# Shaping a minibinder against an HPt domain

The starting design is a 93-residue minibinder that lays its second and third helices across a helical surface of its target, an HPt domain-containing protein from Rhodopseudomonas. All structures and binding effects here are computed predictions, not laboratory measurements.

Target sequence: MTTGQTDDGLFDEAQIGMLRDAIGPDDLFAMLAALPPAAAQSLAAISVALDSNDVAQAKRAAHLLKGCASTFGASGLAAIAREIELELPSIETIQHRMPALIETLDRTTAALKGVAGVTMQEHGGS

Starting binder: MKYEELVEEIKKHFEEFAKEVDEELYPVYNALRIIFEVSLRLVKQGKFDAEPLRRPFEAQRRIFKEDDPDIYEKFKPLFDRADEKFDELEKLQ

A model of the two together, with the target as the first chain:
Amino acid sequence: MTTGQTDDGLFDEAQIGMLRDAIGPDDLFAMLAALPPAAAQSLAAISVALDSNDVAQAKRAAHLLKGCASTFGASGLAAIAREIELELPSIETIQHRMPALIETLDRTTAALKGVAGVTMQEHGGS
Amino acid sequence: MKYEELVEEIKKHFEEFAKEVDEELYPVYNALRIIFEVSLRLVKQGKFDAEPLRRPFEAQRRIFKEDDPDIYEKFKPLFDRADEKFDELEKLQ
């Protein structure tokens, strides 16, 4: 079982849970908040490489995204980055995968407070 | 006293390593740095437990070693020093 805590394994639940127990929700969220800007940088680099028809550069950017995502237990992002780096052979196949990468980054970013355990007070007093 | 000395040593290690980190790897370096900053706070609060904080380092070491040996060689000094510092932090609590 890789994660199972959120949508199709966005996070490694075991890794995140141990960190949350050890350092608490607020510190874990502060730690995880470094991930979205780092991932966005790598995603932009992949897009630039695709626009330049440079498969090797796209794979180098995906490799760095995989490393960054794995460090934080963001296994959903890491899995797509790994696929781009190691399995997809061409600009066309990588381009086809980009919507999923973008969506996964958006979902991961939106889930950071929840997975860290930070209590969110939303309108709900009805 | 020994806590303050260890804090300064850790800060110096990260500062020296940062001078050699390629800009494209800086996000990974910075994430590991944040883990140590949290570790120092937990030691001071008497709540430090190294095991959960070592796991991200071990995971990252494994990923680089298996998938990107060139990057692993660049980060190996940081990983090796981190193990030493986690051991020292455990002795302070």

The binder's helix 2 runs from target L64 past M31 to I23, while helix 3 covers target M18, L19 and A22 and reaches T71. Salt bridges flank this largely hydrophobic interface, joining binder R41 to target D27 and binder D67 to target K66. Each candidate changes the current lead, meaning the best binder so far.

## 1. Positions 42 and 67

Binder L42 rests on target I23, and D67 pairs with target K66. What happens with L to A at position 42 and D to V at position 67?

The candidate is predicted to bind more weakly. No reliable pose emerges, so either the smaller side chain or the missing charge could be responsible.

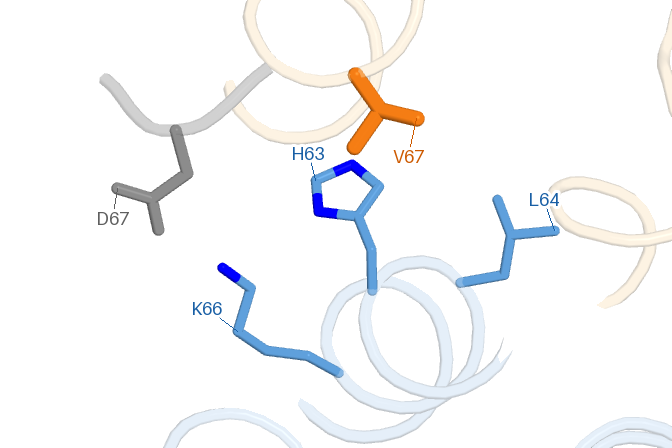
D to V at position 67, overlaid on the earlier pose, with the old side chain gray, the new one orange and target H63, L64 and K66 blue. Only one of the repeated predictions is pictured each time, with dashes for its possible hydrogen bonds; the text counts only contacts that most of the models share.

## 2. Positions 52, 53 and 67

On helix 3, P52 touches target M18 and A22, L53 touches target I23, and D67 holds its salt bridge. How about P to A at position 52, L to F at position 53 and D to T at position 67?

Predicted binding weakens. The placement is uncertain, and no single change can be blamed.

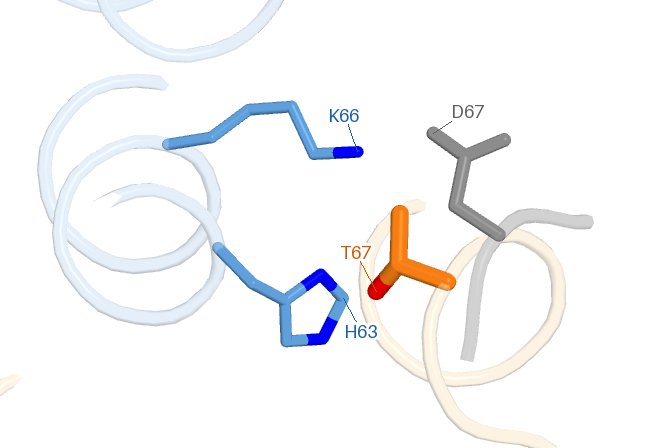
D to T at position 67, overlaid on the earlier pose beside target H63 and K66.

## 3. Positions 27 and 41

On helix 2, P27 meets target A38 and R41 pairs with target D27. What follows from P to L at position 27 and R to F at position 41?

This pair is predicted to bind far more weakly, with no dependable pose. Phenylalanine cannot form a salt bridge, which may matter, though leucine could also crowd target A38.

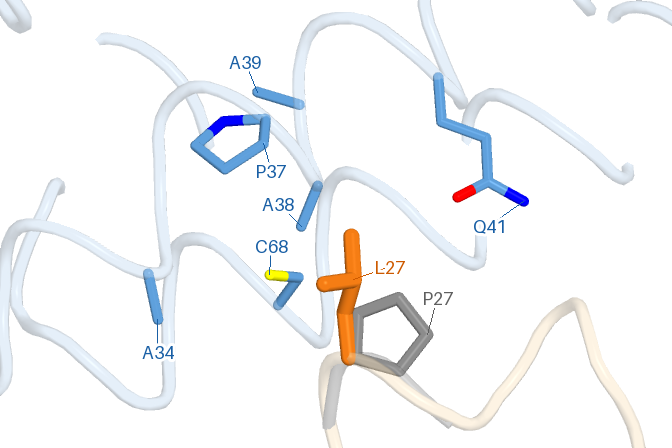
P to L at position 27, overlaid on the earlier pose among target A34, P37, A38, A39, Q41 and C68.

## 4. Positions 25 and 28

Binder L25 lies against target L64, and V28 against target C68. Suppose we make L to A at position 25 and V to Y at position 28?

Much weaker binding is predicted. The geometry is unresolved, but alanine may leave a gap, or tyrosine may lack room.

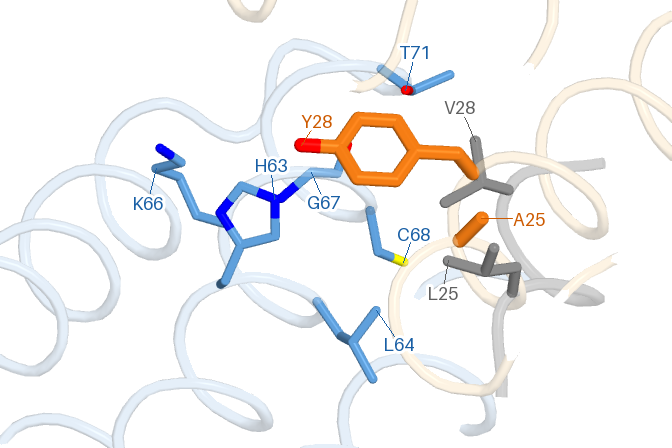
V to Y at position 28 and L to A at position 25, with target H63, L64, K66, G67, C68 and T71.

## 5. Positions 38, 52 and 67

Binder V38 touches target I23 and D27, P52 touches target M18 and A22, and D67 pairs with target K66. What do you expect from V to S at position 38, P to A at position 52 and D to V at position 67?

The candidate is predicted to bind more tightly and becomes the current lead. S38 keeps valine's neighbors and hydrogen bonds to target D27, plausibly because a hydroxyl suits a carboxylate. A52 has no steady partner, while V67 touches target K66 and S70 and bonds to that lysine through its own backbone.

The pose also shifts: binder V28 gains target T71, I35 gains target L19, and P56 moves from target L19 to A22, while Q60 loses a bond to target T71 and D68 its packing against target H63. Credit cannot be divided among the changes.

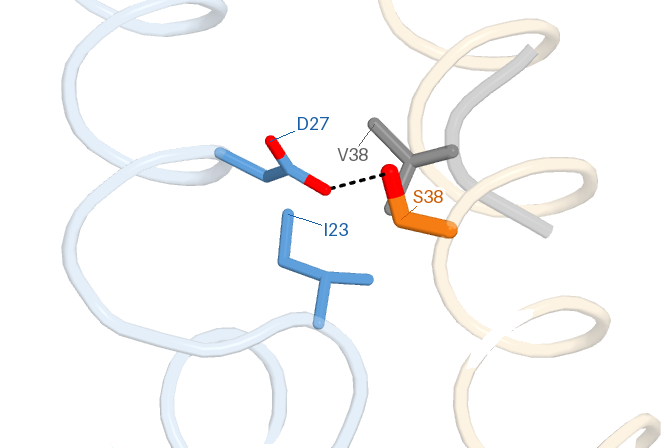
V to S at position 38, with target I23 and D27.

## 6. Positions 42 and 70

Binder L42 covers target I23, and D70, on helix 4, touches target H63. Where do L to N at position 42 and D to V at position 70 take us?

Predicted binding is about the same, so the current lead stays. N42 still meets target I23 and hydrogen bonds to the backbone of target A22, while V70 has no lasting contact. These effects may be small or may cancel.

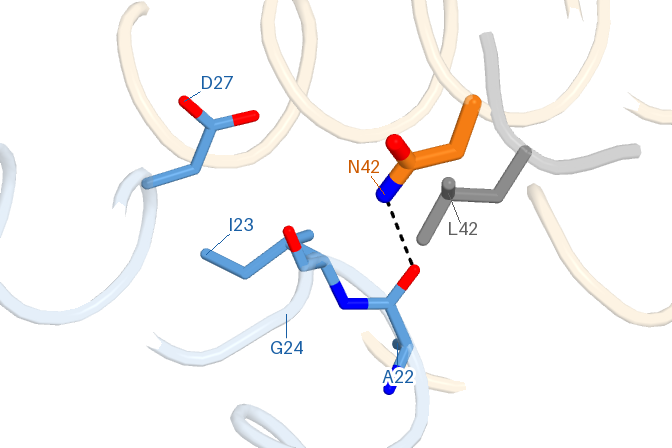
L to N at position 42, with target A22, I23, G24 and D27.

## 7. Positions 28, 60 and 68

Binder V28 contacts target C68 and T71, Q60 hydrogen bonds to target Q15 and the T71 backbone, and loop residue D68 touches target K66. What of V to A at position 28, Q to K at position 60 and D to E at position 68?

The result is predicted to bind far more weakly and cannot be placed reliably. Lost packing at 28 or disturbed polar contacts could contribute.

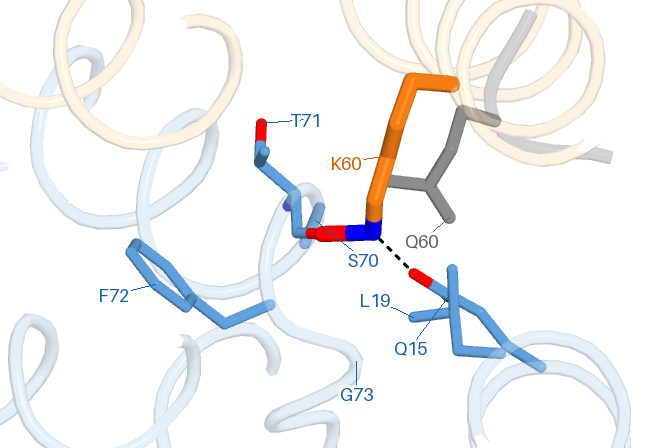
Q to K at position 60, with target Q15, L19, S70, T71, F72 and G73.

## 8. Positions 31 and 39

Binder A31 sits against target M31 and F72, while S39 grazes target A22 and I23. How do A to W at position 31 and S to I at position 39 fare?

Binding is predicted to weaken. No clear pose is available, but tryptophan may overfill the space that alanine occupies.

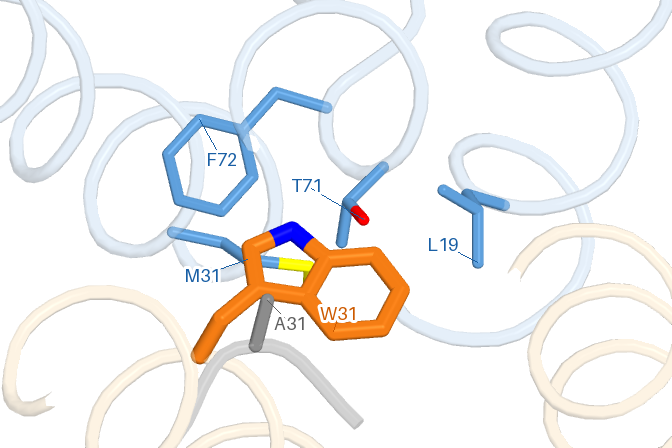
A to W at position 31, with target L19, M31, T71 and F72.

## 9. Position 39

With binder S39 only skimming target A22 and I23, what does S to R at position 39 do alone?

It leaves predicted binding essentially unchanged and is not kept. R39 hydrogen bonds to the backbone of target A22, and binder I35 replaces L42 against target I23. An added hydrogen bond need not pay, perhaps because water already satisfies those groups.

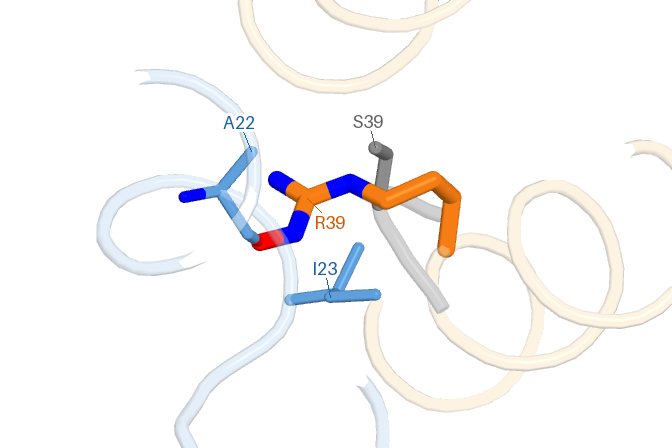
S to R at position 39, with target A22 and I23.

## 10. Positions 28, 55 and 60

Binder V28 meets target C68 and T71, R55 leans on target M18, and Q60 bonds to target Q15 and T71. What comes of V to I at position 28, R to K at position 55 and Q to D at position 60?

This candidate is predicted to bind more weakly. I28 meets target G67 instead, K55 loses steady contact, and D60 keeps only the bond to target Q15. New packing of binder P56 on target L19 and binder F64 on target G67 apparently fails to compensate.

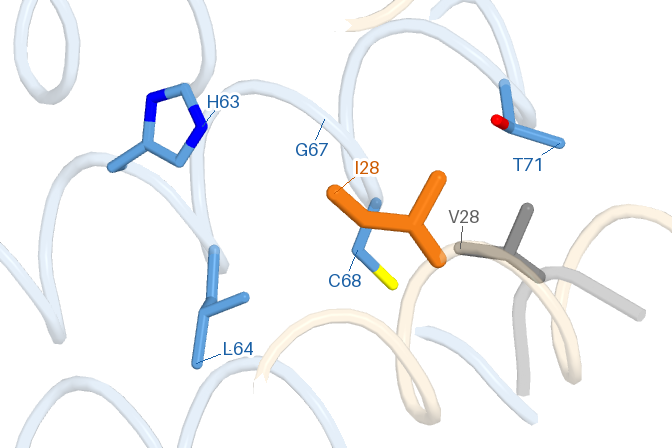
V to I at position 28, with target H63, L64, G67, C68 and T71.

## 11. Positions 24, 39 and 63

Binder E24 rests on target L64, S39 brushes target A22 and I23, and I63 contacts target Q15 and S70. What if we combine E to S at position 24, S to W at position 39 and I to N at position 63?

The prediction is weaker binding. Without a trustworthy pose, contacts cannot say why.

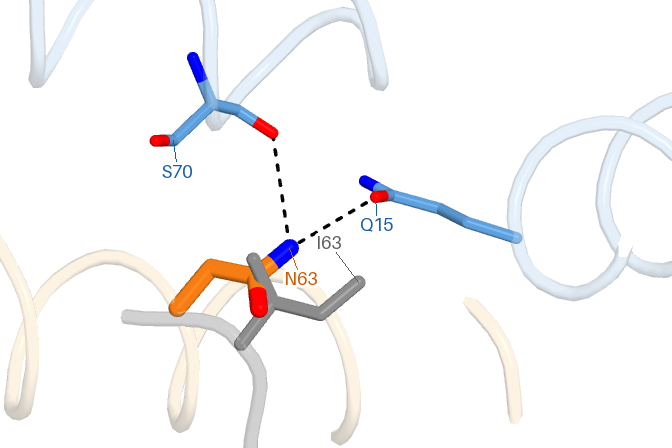
I to N at position 63, with target Q15 and S70.

## 12. Positions 38 and 39

Binder S38 touches target I23 and bonds to target D27, with S39 at the fringe of target A22 and I23. How does the interface take S to L at position 38 and S to Y at position 39?

The candidate is predicted to bind much more weakly, and its placement is unclear. Leucine removes the hydroxyl facing target D27, and the added bulk may hold the helices apart.

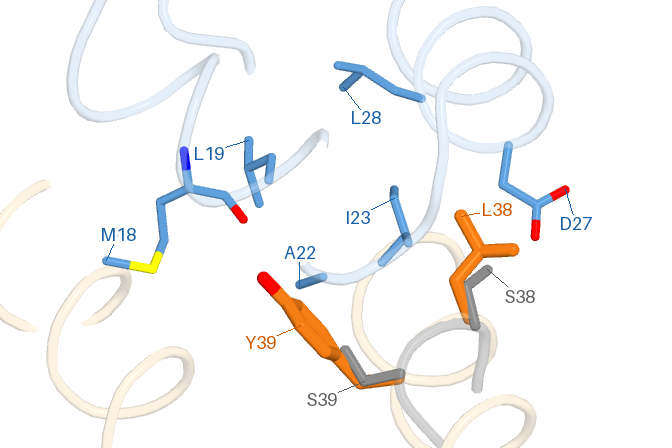
S to L at position 38 and S to Y at position 39, overlaid on the earlier pose with target M18, L19, A22, I23, D27 and L28.

## 13. Position 56

Binder P56, within helix 3, touches target A22. What would P to A at position 56 do?

Tighter binding is predicted, making this the current lead. A56 packs against target L19, and here the credit belongs to one change. Alanine restores the backbone NH that proline lacks, so it may steady the helix as well as fit the surface.

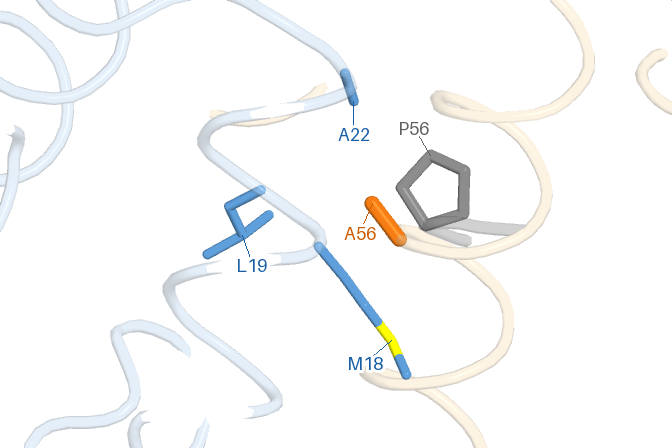
P to A at position 56, with target M18, L19 and A22.

## 14. Positions 38 and 70

Binder S38 lies against target I23 and D27, and D70 scarcely reaches target H63. What is your guess for S to E at position 38 with D to A at position 70?

Predicted binding is far weaker, with no settled pose. A likely cause is glutamate's larger, negative side chain beside target D27, though the pairing leaves that unproven.

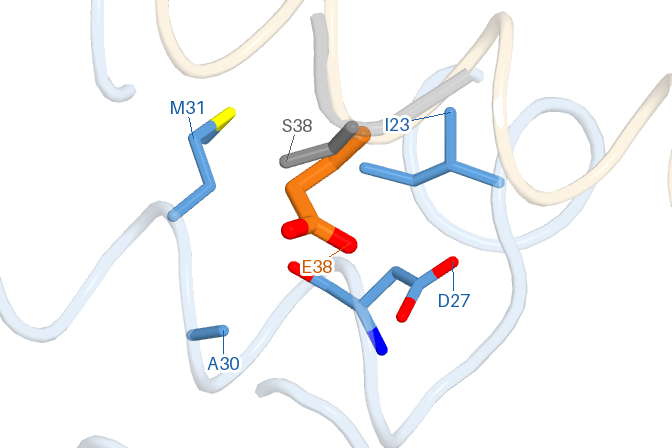
S to E at position 38, overlaid on the earlier pose with target I23, D27, A30 and M31.

## 15. Positions 41, 68 and 70

Binder R41 pairs with target D27. Binder D68 pairs with target K66 and bonds to target H63 and the G67 backbone, while D70 grazes that histidine. What follows R to N at position 41, D to T at position 68 and D to N at position 70?

This version is predicted to bind far more weakly. N41 has no stable partner, T68 packs against target H63 and G67, N70 bonds to target H63, and the backbone of binder V67 bonds to target K66. These additions probably cannot replace the lost salt bridges.

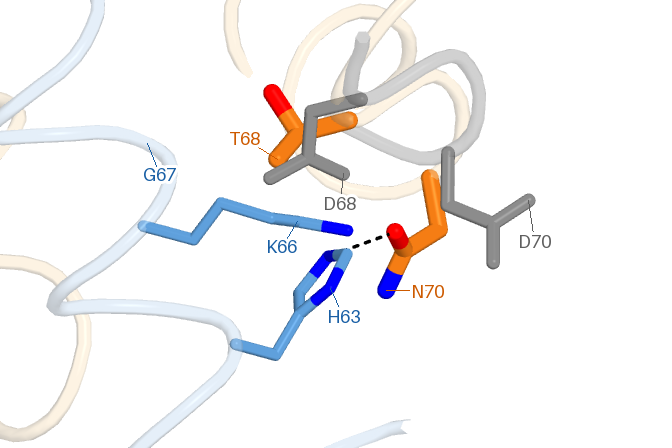
D to T at position 68 and D to N at position 70, with target H63, K66 and G67.

## 16. Positions 53 and 67

Binder L53 now touches target A22, and V67 touches target K66. How about L to F at position 53 and V to E at position 67?

The candidate is predicted to bind more tightly, and both changes enter the current lead. F53 spans target A22 and I23, while E67 forms a salt bridge with target K66. Broader hydrophobic cover, charge pairing or both could explain the gain.

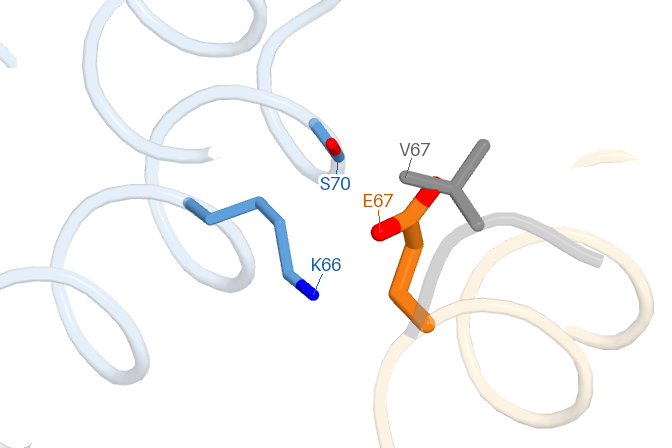
V to E at position 67, with target K66 and S70.

## 17. Positions 34 and 60

Binder I34 contacts target M31, and Q60 bonds to target Q15 and the T71 backbone. What results from I to T at position 34 and Q to L at position 60?

Predicted binding tightens, and this becomes the current lead. T34 still touches target M31, while L60 trades hydrogen bonds for packing against target T71. Since lysine and aspartate at 60 appear in losing candidates, this site may prefer an uncharged side chain, though none is tested alone.

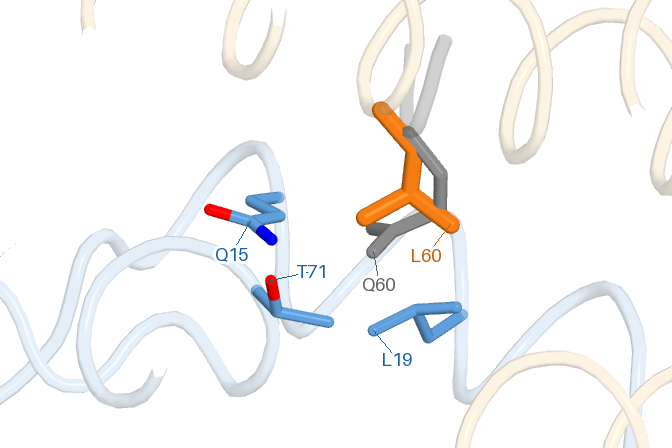
Q to L at position 60, with target Q15, L19 and T71.

## 18. Positions 22, 59 and 67

Binder loop residue D22 has no regular partner, A59 touches target M18, and the backbone of E67 bonds to target K66. What happens with D to N at position 22, A to Q at position 59 and E to V at position 67?

The candidate is predicted to bind far more weakly, so the current lead stands. N22 reaches target L64, Q59 keeps target M18, and V67 meets target G67. Binder A52 moves from target A22 to D21, and binder I35 gains target I23. Losing the charge near target K66 may hurt, but valine at 67 also appears in the gain of candidate 5, so the other changes may matter.

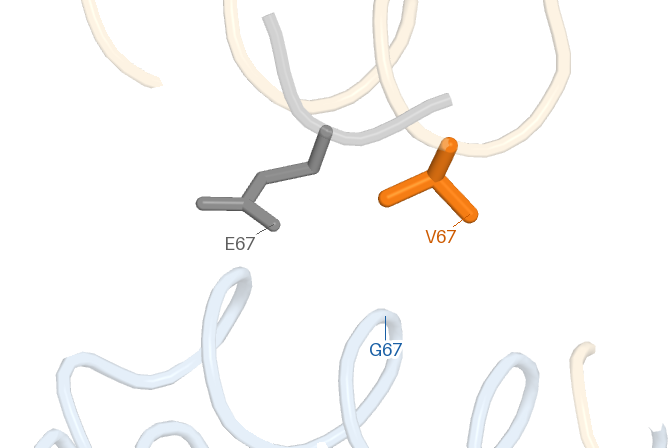
E to V at position 67 beside target G67, with the old binder overlaid on the new pose.

## What does this target want?

Candidate 17 is the best design overall, predicted to bind far more tightly than the start, with a confidently modelled interface. It differs from the start at T34, S38, A52, F53, A56, L60 and E67.

Final binder: MKYEELVEEIKKHFEEFAKEVDEELYPVYNALRTIFESSLRLVKQGKFDAEAFRRAFEALRRIFKEEDPDIYEKFKPLFDRADEKFDELEKLQ

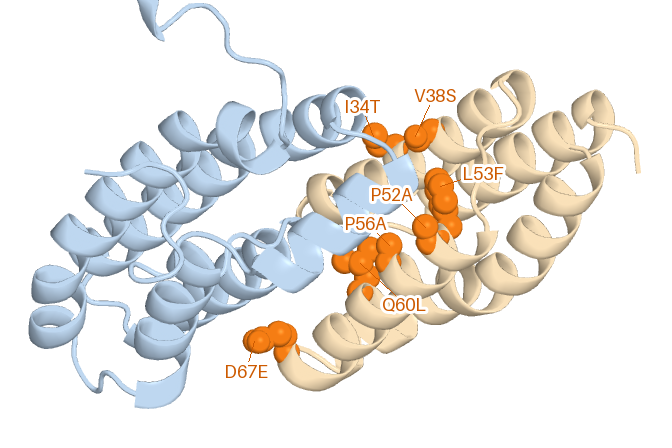
The final complex, with the target pale blue, the binder pale orange and side chains that differ from the start as orange spheres.

Along binder helix 2, the predictions favor compact side chains: V28 against target T71, A31 against target M31 and F72, and T34 and I35 around target M31. Target D27 is best met by a small hydroxyl at binder 38 and arginine at 41.

Along helix 3, they favor alanine at 52 and 56, an aromatic ring at 53 over target A22 and I23, and leucine at 60 on target T71. Acidic residues at binder 67 and loop position 68 suit target K66 and H63. Only the gain from A56 is isolated; the other preferences are inferred from combinations.

The predictions argue against bulky residues at binder 28, 31 and 38, negative charge at 38, charge at 60, and removing the charged partners of target D27 and K66 together. Extra hydrogen bonds from binder 39 or 42 bring no evident predicted benefit.